# Shaping an antibody Fv against a Pontibacillus PilZ domain-containing protein

The antibody covers a surface of this PilZ domain-containing protein from Pontibacillus that consists mainly of β-strands, bordered by loops and helices. Hydrophobic and polar side chains mingle along the strands, and a run of glutamates forms an acidic patch.

Target sequence: MYYKRNEPFRYTFGTPISGVIQKAESEKEPHTYEAKILDLSQHGAKIEVVHTEKWDSDTPVLIQFTLLEEEFVANGIVKWHKLLGSTHLYGLDLETSEEWRKSLINTLKQVARNNL

Starting Fv: VH: QVQLQQSDAELVKPGASVKISCKASGYTRTPLSAHWAKQKPEQGLEWIGYINLYLPVEKYNEKFKGKATLTADKSSSTAYMQLNSLTSEDSAVYFCKRIPKKHWGQGTTLTVSS VL: DIQMTQSPASLSVSVGETVTITCRASENINKKIAWYQQKQGKSPQLLVYAASILADGVPSRFSGSGSGTQYSLKINSLQSEDFGSYYCQHSIIFLLTFGGGTRLEIK

A model of the two together, with the target as the first chain:
């Protein structure tokens, strides 16, 4: 029994990891927010942000996070948004290079191996 | 190979300013951020602040606001810390720490003496 | 902010003994803790990260454990090269908090 070759590796964290996020390519100096990253894949992220802004679909963003011993930064686009009380939940599509994706997958495998 | 190189030890007079550097080299993926810490002789480590080289994010320990100013040069992967209005209480070893591999620089000894 | 309380502050032990150093966090830190060894005059060296993951090249006599607010570094069969200072460190992307340190002296 084996998995399909083209299914994305997606990891849901038991405890969200910390990151920072802002709107990309803004005419104003964008505010940088703390983000909690709930899950990650090679091309996407699900995050929580507590802020007074509301980012609609297609809002360009820049996100950075640290996972174990590695730092990651990526441009992305908001794909969907939900408001849960005072917390904004965003689904992001990430623009990533092949090297970025290899590093992320290797790191996520280590996270999974250690139940983190 | 991978290195975090800090600038050389400094001997300075009270009231002066100093700028300490921390250059990353040899990384496959250039470090995106730096932390700075202070350690007086025979004492523990004290966090000074954080700077991001890609995003306009700086965070300071409240104790060091006004004392330390963090800057960076993304193109050379170099983080800088400027310490102002130096007194003998600023005499310490200062470390930079870059997040990939949790690497520490070798430390920069600052001596503030009349 | 989160405080890290490290104990003991110092410890004298013989080679071959087992040592445990503890850190208590003021709130749940979800295993976001690292342990460092620092020899006099040197920079800190990573031993353990993510509470229990041993860094590359670190001898297996070192181990980390814990969850929630309580964490430990254990050194089995202590060797003479293990003397020095030990620090726990909690971190998030833009904030570090250090424990007060433990000076380990070998008799």
């Amino acid at each position: 029994m084996y998995y399909k070759r083209n299914e994305p590796f997606r990891y849901t964290f038991g405890t969200p990891i910390s990151g920072v996020i802002q709107k990309a390519e803004s005419e104003k100096e964008p505010h940088t927010y703390e983000a909690k990253i709930l899950d990650l894949s090679q091309h996407g992220a699900k995050i929580e942000v507590v802020h007074t802004e509301k980012w609609d679909s297609d809002t360009p963003v820049l996100i950075q996070f640290t996972l174990l011993e590695e730092e990651f930064v990526a441009n992305g686009i908001v794909k969907w948004h939900k408001l849960l009380g005072s917390t904004h939940l965003y689904g992001l599509d990430l623009e990533t290079s092949e090297e970025w994706r290899k590093s992320l997958i290797n790191t996520l495998k280590q996270v999974a191996r250690n139940n983190l | 190979q991978v290195q975090l190189q800090q600038s050389d030890a400094e001997l300075v007079k009270p009231g002066a300013s100093v700028k300490i550097s921390c250059k990353a080299s040899g990384y496959t993926r250039t470090p995106l951020s730096a932390h700075w810490a202070k350690q007086k002789p025979e004492q523990g480590l004290e966090w000074i602040g954080y700077i991001n080289l890609y995003l306009p994010v700086e965070k300071y320990n409240e104790k060091f606001k006004g004392k330390a100013t963090l800057t960076a040069d993304k193109s050379s992967s170099t983080a800088y810390m400027q310490l102002n209005s130096l007194t003998s209480e600023d005499s310490a070893v200062y470390f930079c720490k870059r997040i990939p591999k949790k690497h520490w620089g070798q430390g920069t000894t600052l001596t503030v003496s009349s | 902010d989160i405080q890290m309380t490290q104990s003991p502050a110092s410890l004298s032990v013989s080679v071959g003994e087992t040592v445990t150093i503890t850190c208590r966090a003021s709130e749940n830190i979800n295993k976001k803790i690292a342990w460092y060894q620092q020899k006099q005059g040197k920079s800190p060296q990573l031993l353990v990260y993510a509470a229990s993951i041993l860094a590359d090249g670190v001898p297996s006599r070192f181990s980390g454990s814990g969850s929630g607010t309580q964490y430990s570094l254990k050194i089995n069969s202590l060797q003479s090269e293990d003397f020095g200072s030990y620090y726990c460190q909690h971190s998030i992307i833009f904030l570090l908090t250090f424990g007060g340190g433990t000076r380990l002296e070998i008799k």

Binder residues carry the prefix HC (heavy chain) or LC (light chain), and unprefixed residues belong to the target. Numbering is sequential along each chain, not by an antibody scheme. All structures and effects on binding are computed rather than measured. Each variant is compared with the parent, the best design up to that point.

## HC Y54K + HC P100G

The pair HC Y54K + HC P100G is predicted to improve binding. In CDR-H2, HC Tyr54 rests against target Val73, whereas the flexible lysine reaches both Val73 and Leu62. In CDR-H3, glycine gives up the proline's packing against Glu71 and only grazes Glu69, which HC Ile99 now contacts. Neither swap can be credited alone, and both enter the parent.

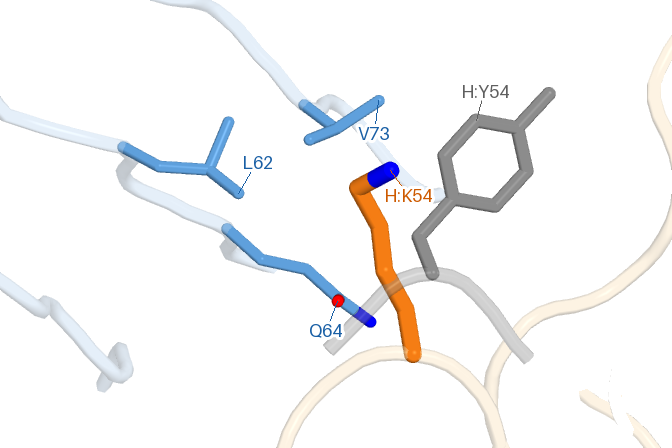
HC Y54K near Leu62, Gln64 and Val73, with the old side chain gray, the new one orange and target residues blue. Each close-up shows one of several predicted models, with close polar atoms joined by dashes; the discussion ignores those that don't recur across predictions.

## HC Y50E + LC I93D

For HC Y50E + LC I93D, the predicted effect is negative. In the parent, HC Tyr50 brushes Gln64, and LC Ile93 lies against Ser18, Gln64 and Phe65. The variant has no reliable modelled pose, but two added carboxylates plausibly suit this acidic surface poorly. Both swaps are dropped.

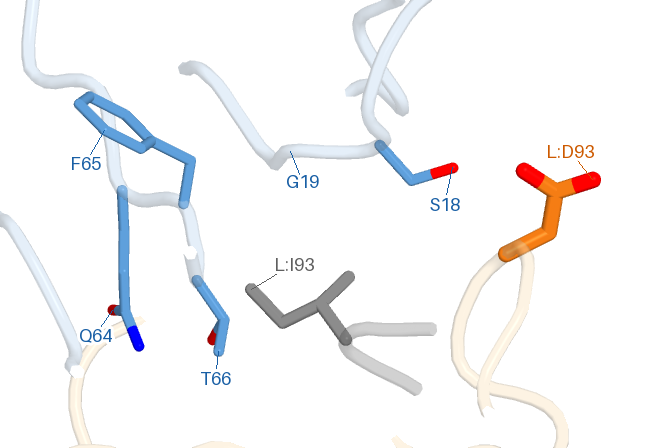
LC I93D, laid onto the parent's pose, near target Ser18, Gln64 and Phe65.

## HC P31R + HC K97R

Together, HC P31R + HC K97R are expected to reduce affinity sharply. HC Pro31 makes only slight contact with Glu71, while HC Lys97 forms a salt bridge with Glu69. The variant cannot be placed confidently, leaving the cause unclear, but arginines near the acidic patch evidently offer no automatic benefit. The parent stands.

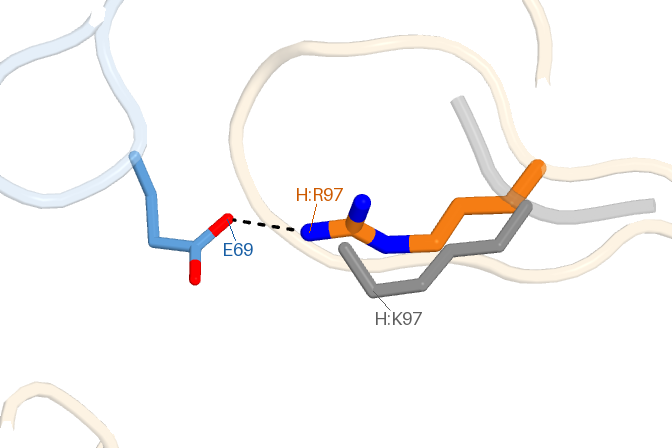
HC K97R beside target Glu69.

## HC L55Y

With HC L55Y, predicted affinity is far lower. HC Leu55 sits among Val20, Gln22, Thr32 and Leu62, and the tyrosine variant yields no dependable pose. A rigid aromatic ring may be too large for this niche. Leucine stays.

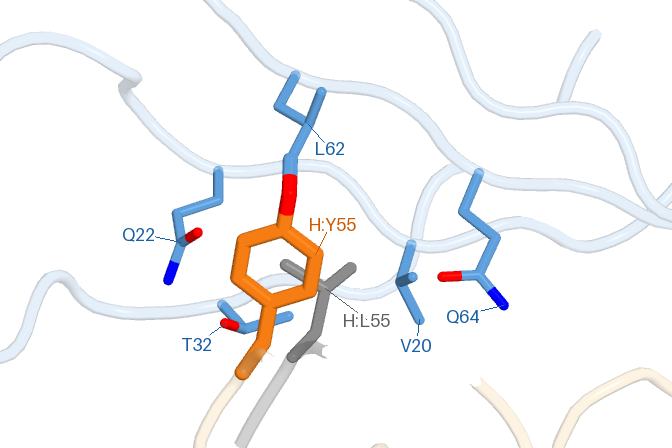
HC L55Y among target Val20, Gln22, Thr32 and Leu62.

## LC Y49N

The framework swap LC Y49N is predicted to impair binding. Tyrosine packs against the target loop at Leu68 and Glu69, whereas asparagine makes a hydrogen bond to the Leu68 backbone. That bond apparently cannot replace the ring's broad contact, and tyrosine is retained.

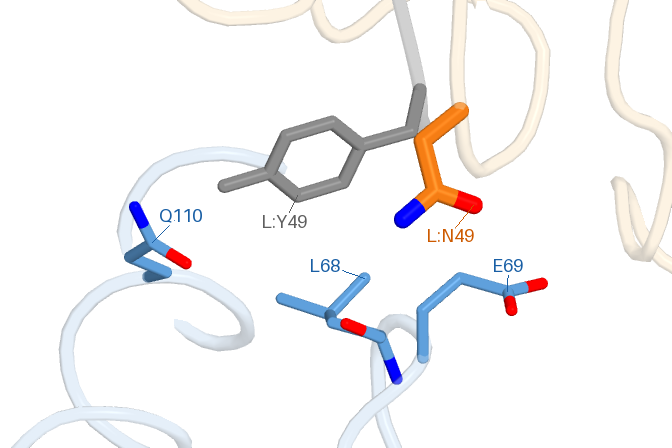
LC Y49N near target Leu68, Glu69 and Gln110.

## HC P56R + LC I93L

The combination HC P56R + LC I93L is expected to enhance affinity. Where HC Pro56 only skims Gln22 and Thr32, the longer arginine reaches Pro30 and hydrogen-bonds to the Glu25 backbone. In CDR-L3, leucine keeps the Ser18 contact but trades Gln64 and Phe65 for Gly19 and Glu34. Elsewhere, the HC Leu55 backbone gains a hydrogen bond to Gln22, while HC Leu32 loses its hold on Glu71 and Val73. Both swaps are carried forward, their separate contributions unknown.

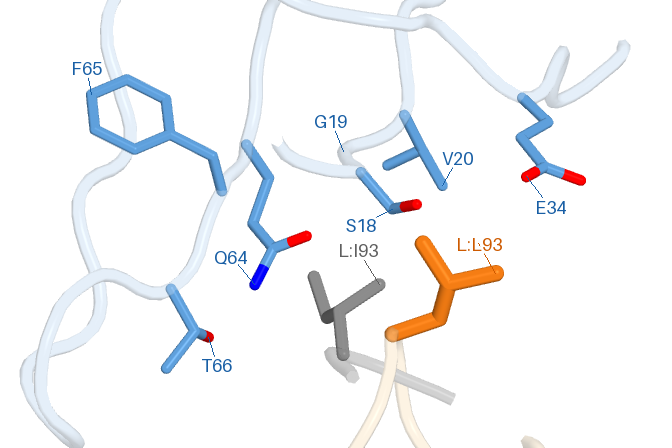
LC I93L near target Ser18, Gly19, Glu34, Gln64 and Phe65.

## LC L93T + LC F94M

Predicted affinity is lower with LC L93T + LC F94M. Threonine contacts Val20 in place of the leucine's Ser18, Gly19 and Glu34, and methionine keeps the phenylalanine's contact with Val20. The shorter reach of threonine or the loss of the aromatic ring could be responsible. Neither swap is kept.

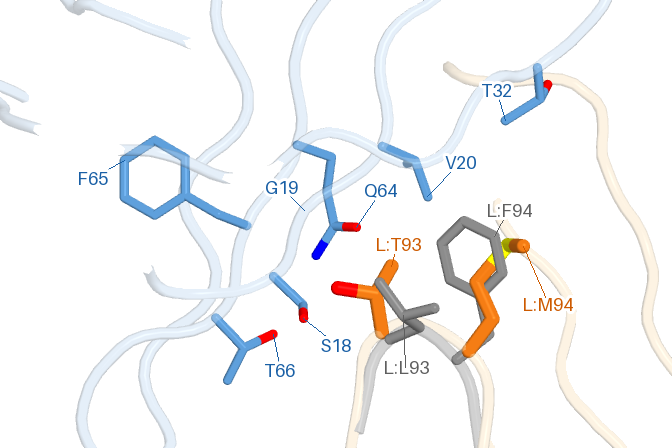
LC L93T + LC F94M near target Ser18, Gly19 and Val20.

## HC L32H + HC N52L

The predicted effect of HC L32H + HC N52L is positive. In CDR-H1, HC Leu32 has no stable contact in the parent, whereas histidine packs against Glu71 and Val73 and bonds to Glu71 through its backbone. HC Asn52 scarcely meets Glu71 and Val73, but leucine settles against Gln64. Fuller coverage of the strands seems to outweigh losses elsewhere, including the contact between HC Arg56 and Pro30. This variant becomes the parent.

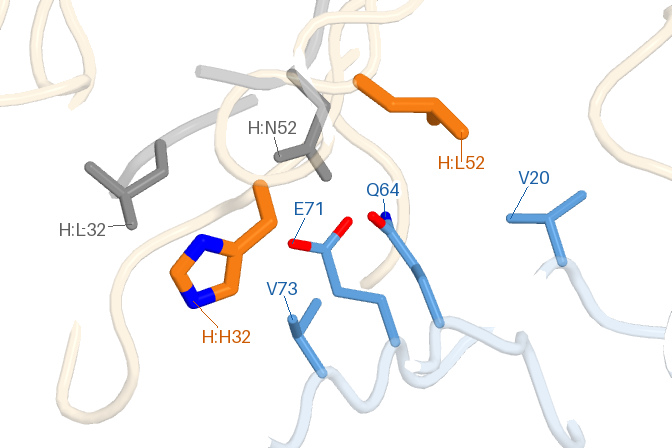
HC L32H + HC N52L near target Gln64, Glu71 and Val73.

## HC K101N

HC K101N leaves predicted affinity essentially unchanged. Lysine and asparagine each only graze Glu69, suggesting that this side chain contributes little in the current parent. Lysine remains.

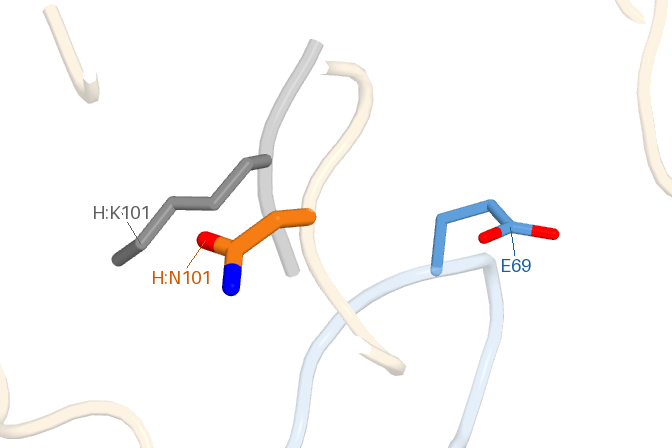
HC K101N beside target Glu69.

## HC G100N + LC Y49D

Combining HC G100N + LC Y49D is predicted to impair binding severely. HC Gly100 lightly touches Glu69, while LC Tyr49 packs against Leu68 and Glu69 and hydrogen-bonds to Gln110. No trustworthy pose emerges for the variant. Losing the ring again, now with a negative charge near Glu69, is a plausible cause, although replacing glycine may also contribute. The parent is unchanged.

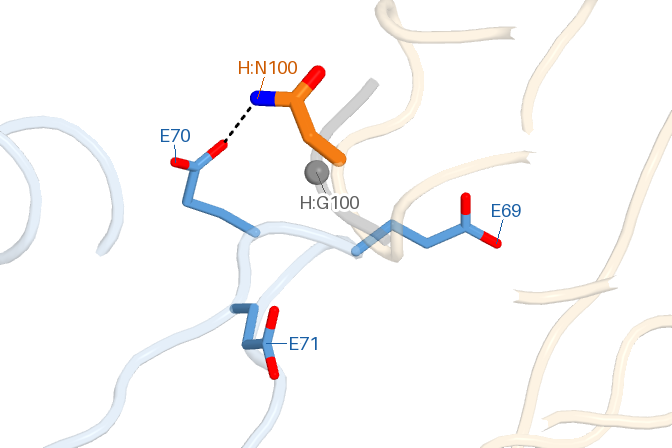
HC G100N near target Glu69, Glu70 and Glu71.

## HC S33N + HC I99L

For HC S33N + HC I99L, the predicted effect is strongly negative. Asparagine loses the serine's hydrogen bond to Glu71, while leucine preserves the isoleucine's packing there and adds a backbone bond. Other polar contacts appear, including a salt bridge from HC Arg98 to Glu71, but HC His32, LC Tyr49 and LC Leu93 each lose some packing. These losses may matter more than the new bonds. Both swaps are discarded.

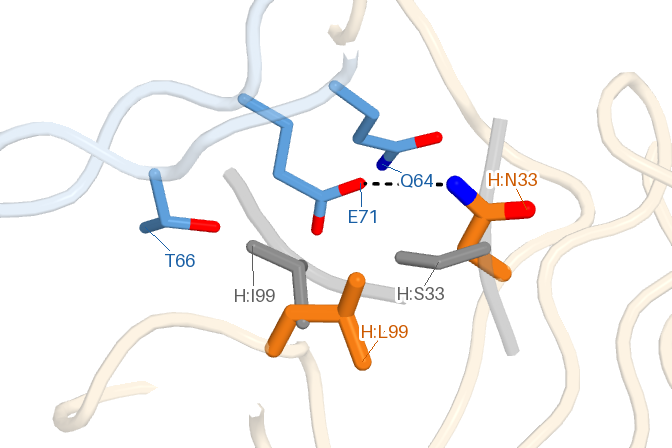
HC S33N + HC I99L near target Gln64, Thr66 and Glu71.

## HC R29K + HC H32V

The predicted effect of HC R29K + HC H32V is roughly neutral. Lysine loosens the arginine's contact with Glu99, and valine only brushes Glu71 and Val73, which histidine engages more fully. The contacts do not explain why these losses cost so little. The parent is retained.

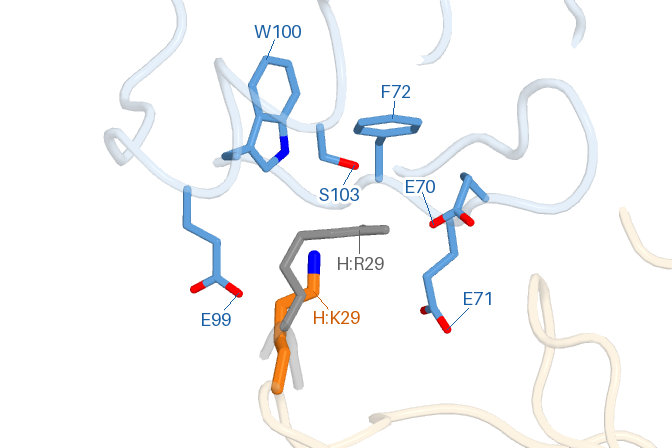
HC R29K near target Glu70, Glu71, Glu99 and Trp100.

## HC I99G

With HC I99G, predicted affinity is higher. Glycine surrenders most of the isoleucine's contact with Glu71, yet nearby HC Lys101 gains a backbone-to-backbone hydrogen bond with Glu69 and a salt bridge with Glu70. Less bulk and more backbone freedom may let CDR-H3 fit the acidic patch better. The swap joins the parent.

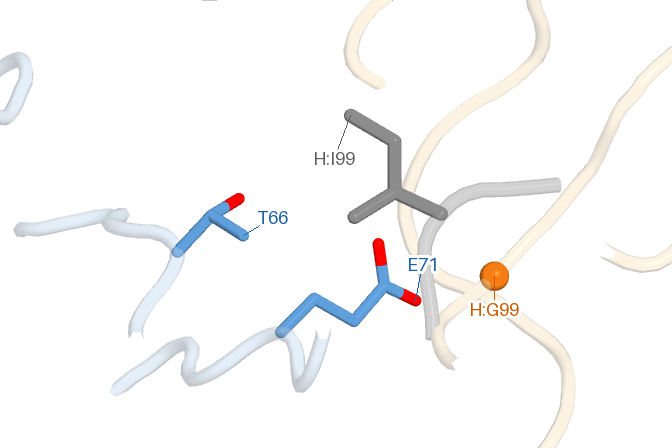
HC I99G beside target Thr66 and Glu71.

## HC S33T + HC K101S

The pair HC S33T + HC K101S is predicted to improve binding. Threonine keeps the serine's side-chain and backbone hydrogen bonds to Glu71 and adds one to Gln64. HC Ser101 loses the lysine's bonds to Glu69 and Glu70, so these appear dispensable. Meanwhile, HC Lys97 gains a salt bridge with Glu69, and HC Arg29 meets Trp100. Both swaps are adopted, with the credit unresolved.

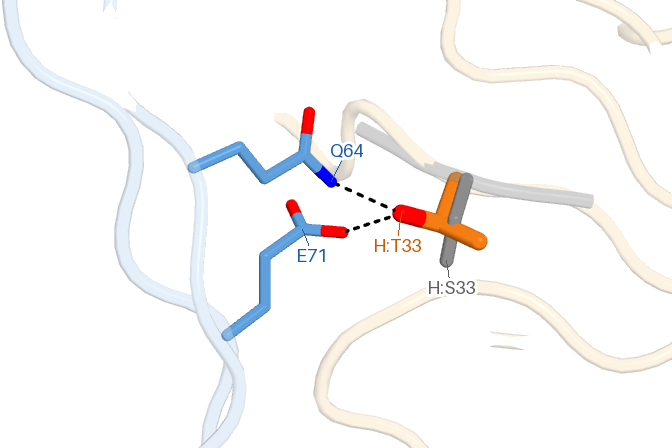
HC S33T beside target Gln64 and Glu71.

## HC R56F + LC L93K

Predicted affinity is much lower with HC R56F + LC L93K. HC Arg56 just reaches Pro30, and phenylalanine finds no lasting partner. LC Lys93 forms a salt bridge with Glu34 but abandons the leucine's packing against Ser18 and Gly19, while HC Arg29 loses Trp100. The new charge pair apparently fails to offset the other changes. The parent stands.

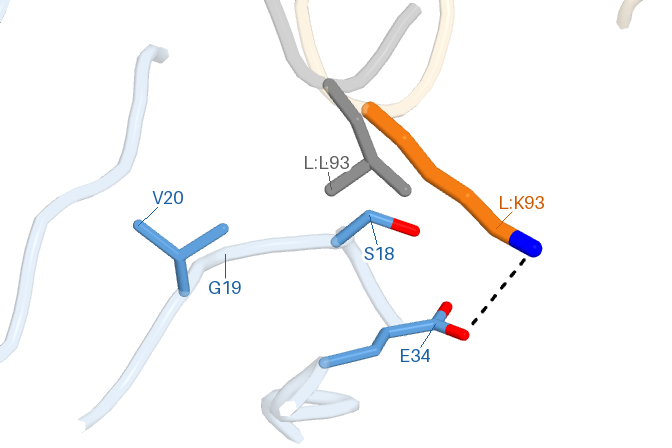
LC L93K near target Ser18, Gly19, Val20 and Glu34.

## HC H32Y + HC L52Y

Together, HC H32Y + HC L52Y are expected to reduce affinity greatly. In the parent, HC His32 engages Glu71 and Val73, and HC Leu52 lies against Gln64. Two tyrosines may crowd these strands, though without a reliable pose this remains conjecture. Neither is kept.

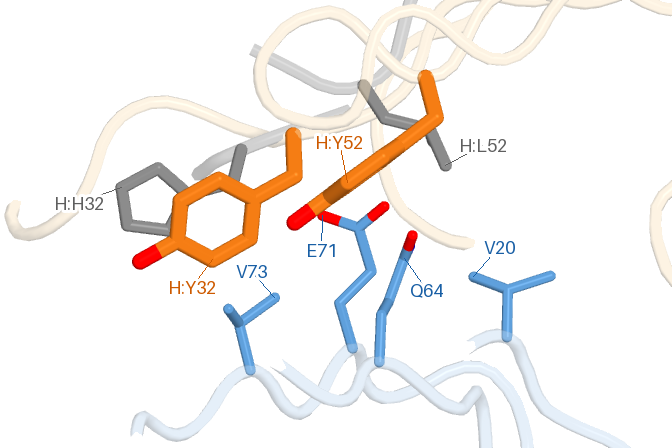
HC H32Y + HC L52Y near target Gln64, Glu71 and Val73.

## The resulting design

The best design carries HC L32H + S33T + N52L + Y54K + P56R + I99G + P100G + K101S, together with LC I93L. Its predicted affinity is far higher than that of the starting Fv, and its interface is modelled with confidence.

Final Fv: VH: QVQLQQSDAELVKPGASVKISCKASGYTRTPHTAHWAKQKPEQGLEWIGYILLKLRVEKYNEKFKGKATLTADKSSSTAYMQLNSLTSEDSAVYFCKRGGSKHWGQGTTLTVSS VL: DIQMTQSPASLSVSVGETVTITCRASENINKKIAWYQQKQGKSPQLLVYAASILADGVPSRFSGSGSGTQYSLKINSLQSEDFGSYYCQHSILFLLTFGGGTRLEIK

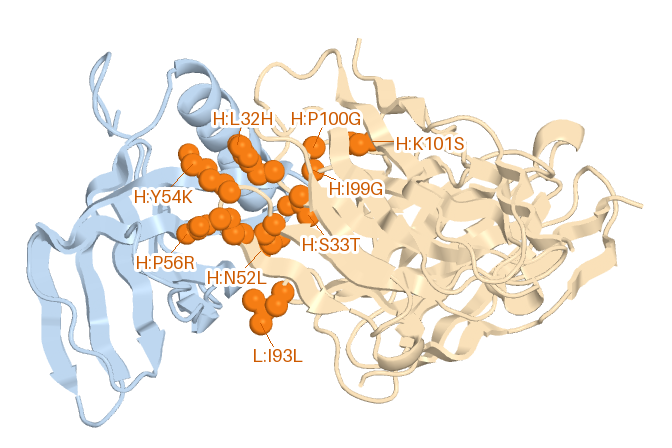
The whole final complex, with the target pale blue, the binder pale orange and side chains that differ from the start as orange spheres.

## What this target wants from a binder

Across the strands, the predictions favor medium-sized hydrophobic side chains: HC Leu55 among Val20, Gln22 and Leu62, HC Leu52 against Gln64, and LC Leu93 over Ser18, Gly19 and Glu34. Aromatic rings fit at particular sites, with LC Tyr49 against Leu68 and Glu69, and LC Phe94 over Val20, Gln64 and Phe65.

Around the acidic patch, they favor a small hydroxyl side chain at HC 33 to bond with Glu71, and glycine at HC 99. HC Lys97 and HC Arg29 supply positive partners for Glu69 and Glu70 respectively, while HC His32 and HC Lys54 cover neighboring Val73. HC 101 appears to need no charge.

The clearest changes to avoid are tyrosine at HC 55 and loss of the ring at LC 49. Paired swaps argue more tentatively against added acidic residues, polar or charged side chains at LC 93, asparagine at HC 33, and tyrosines at HC 32 and HC 52. On this surface, a new hydrogen bond or salt bridge is no guarantee of higher predicted affinity when established packing is lost.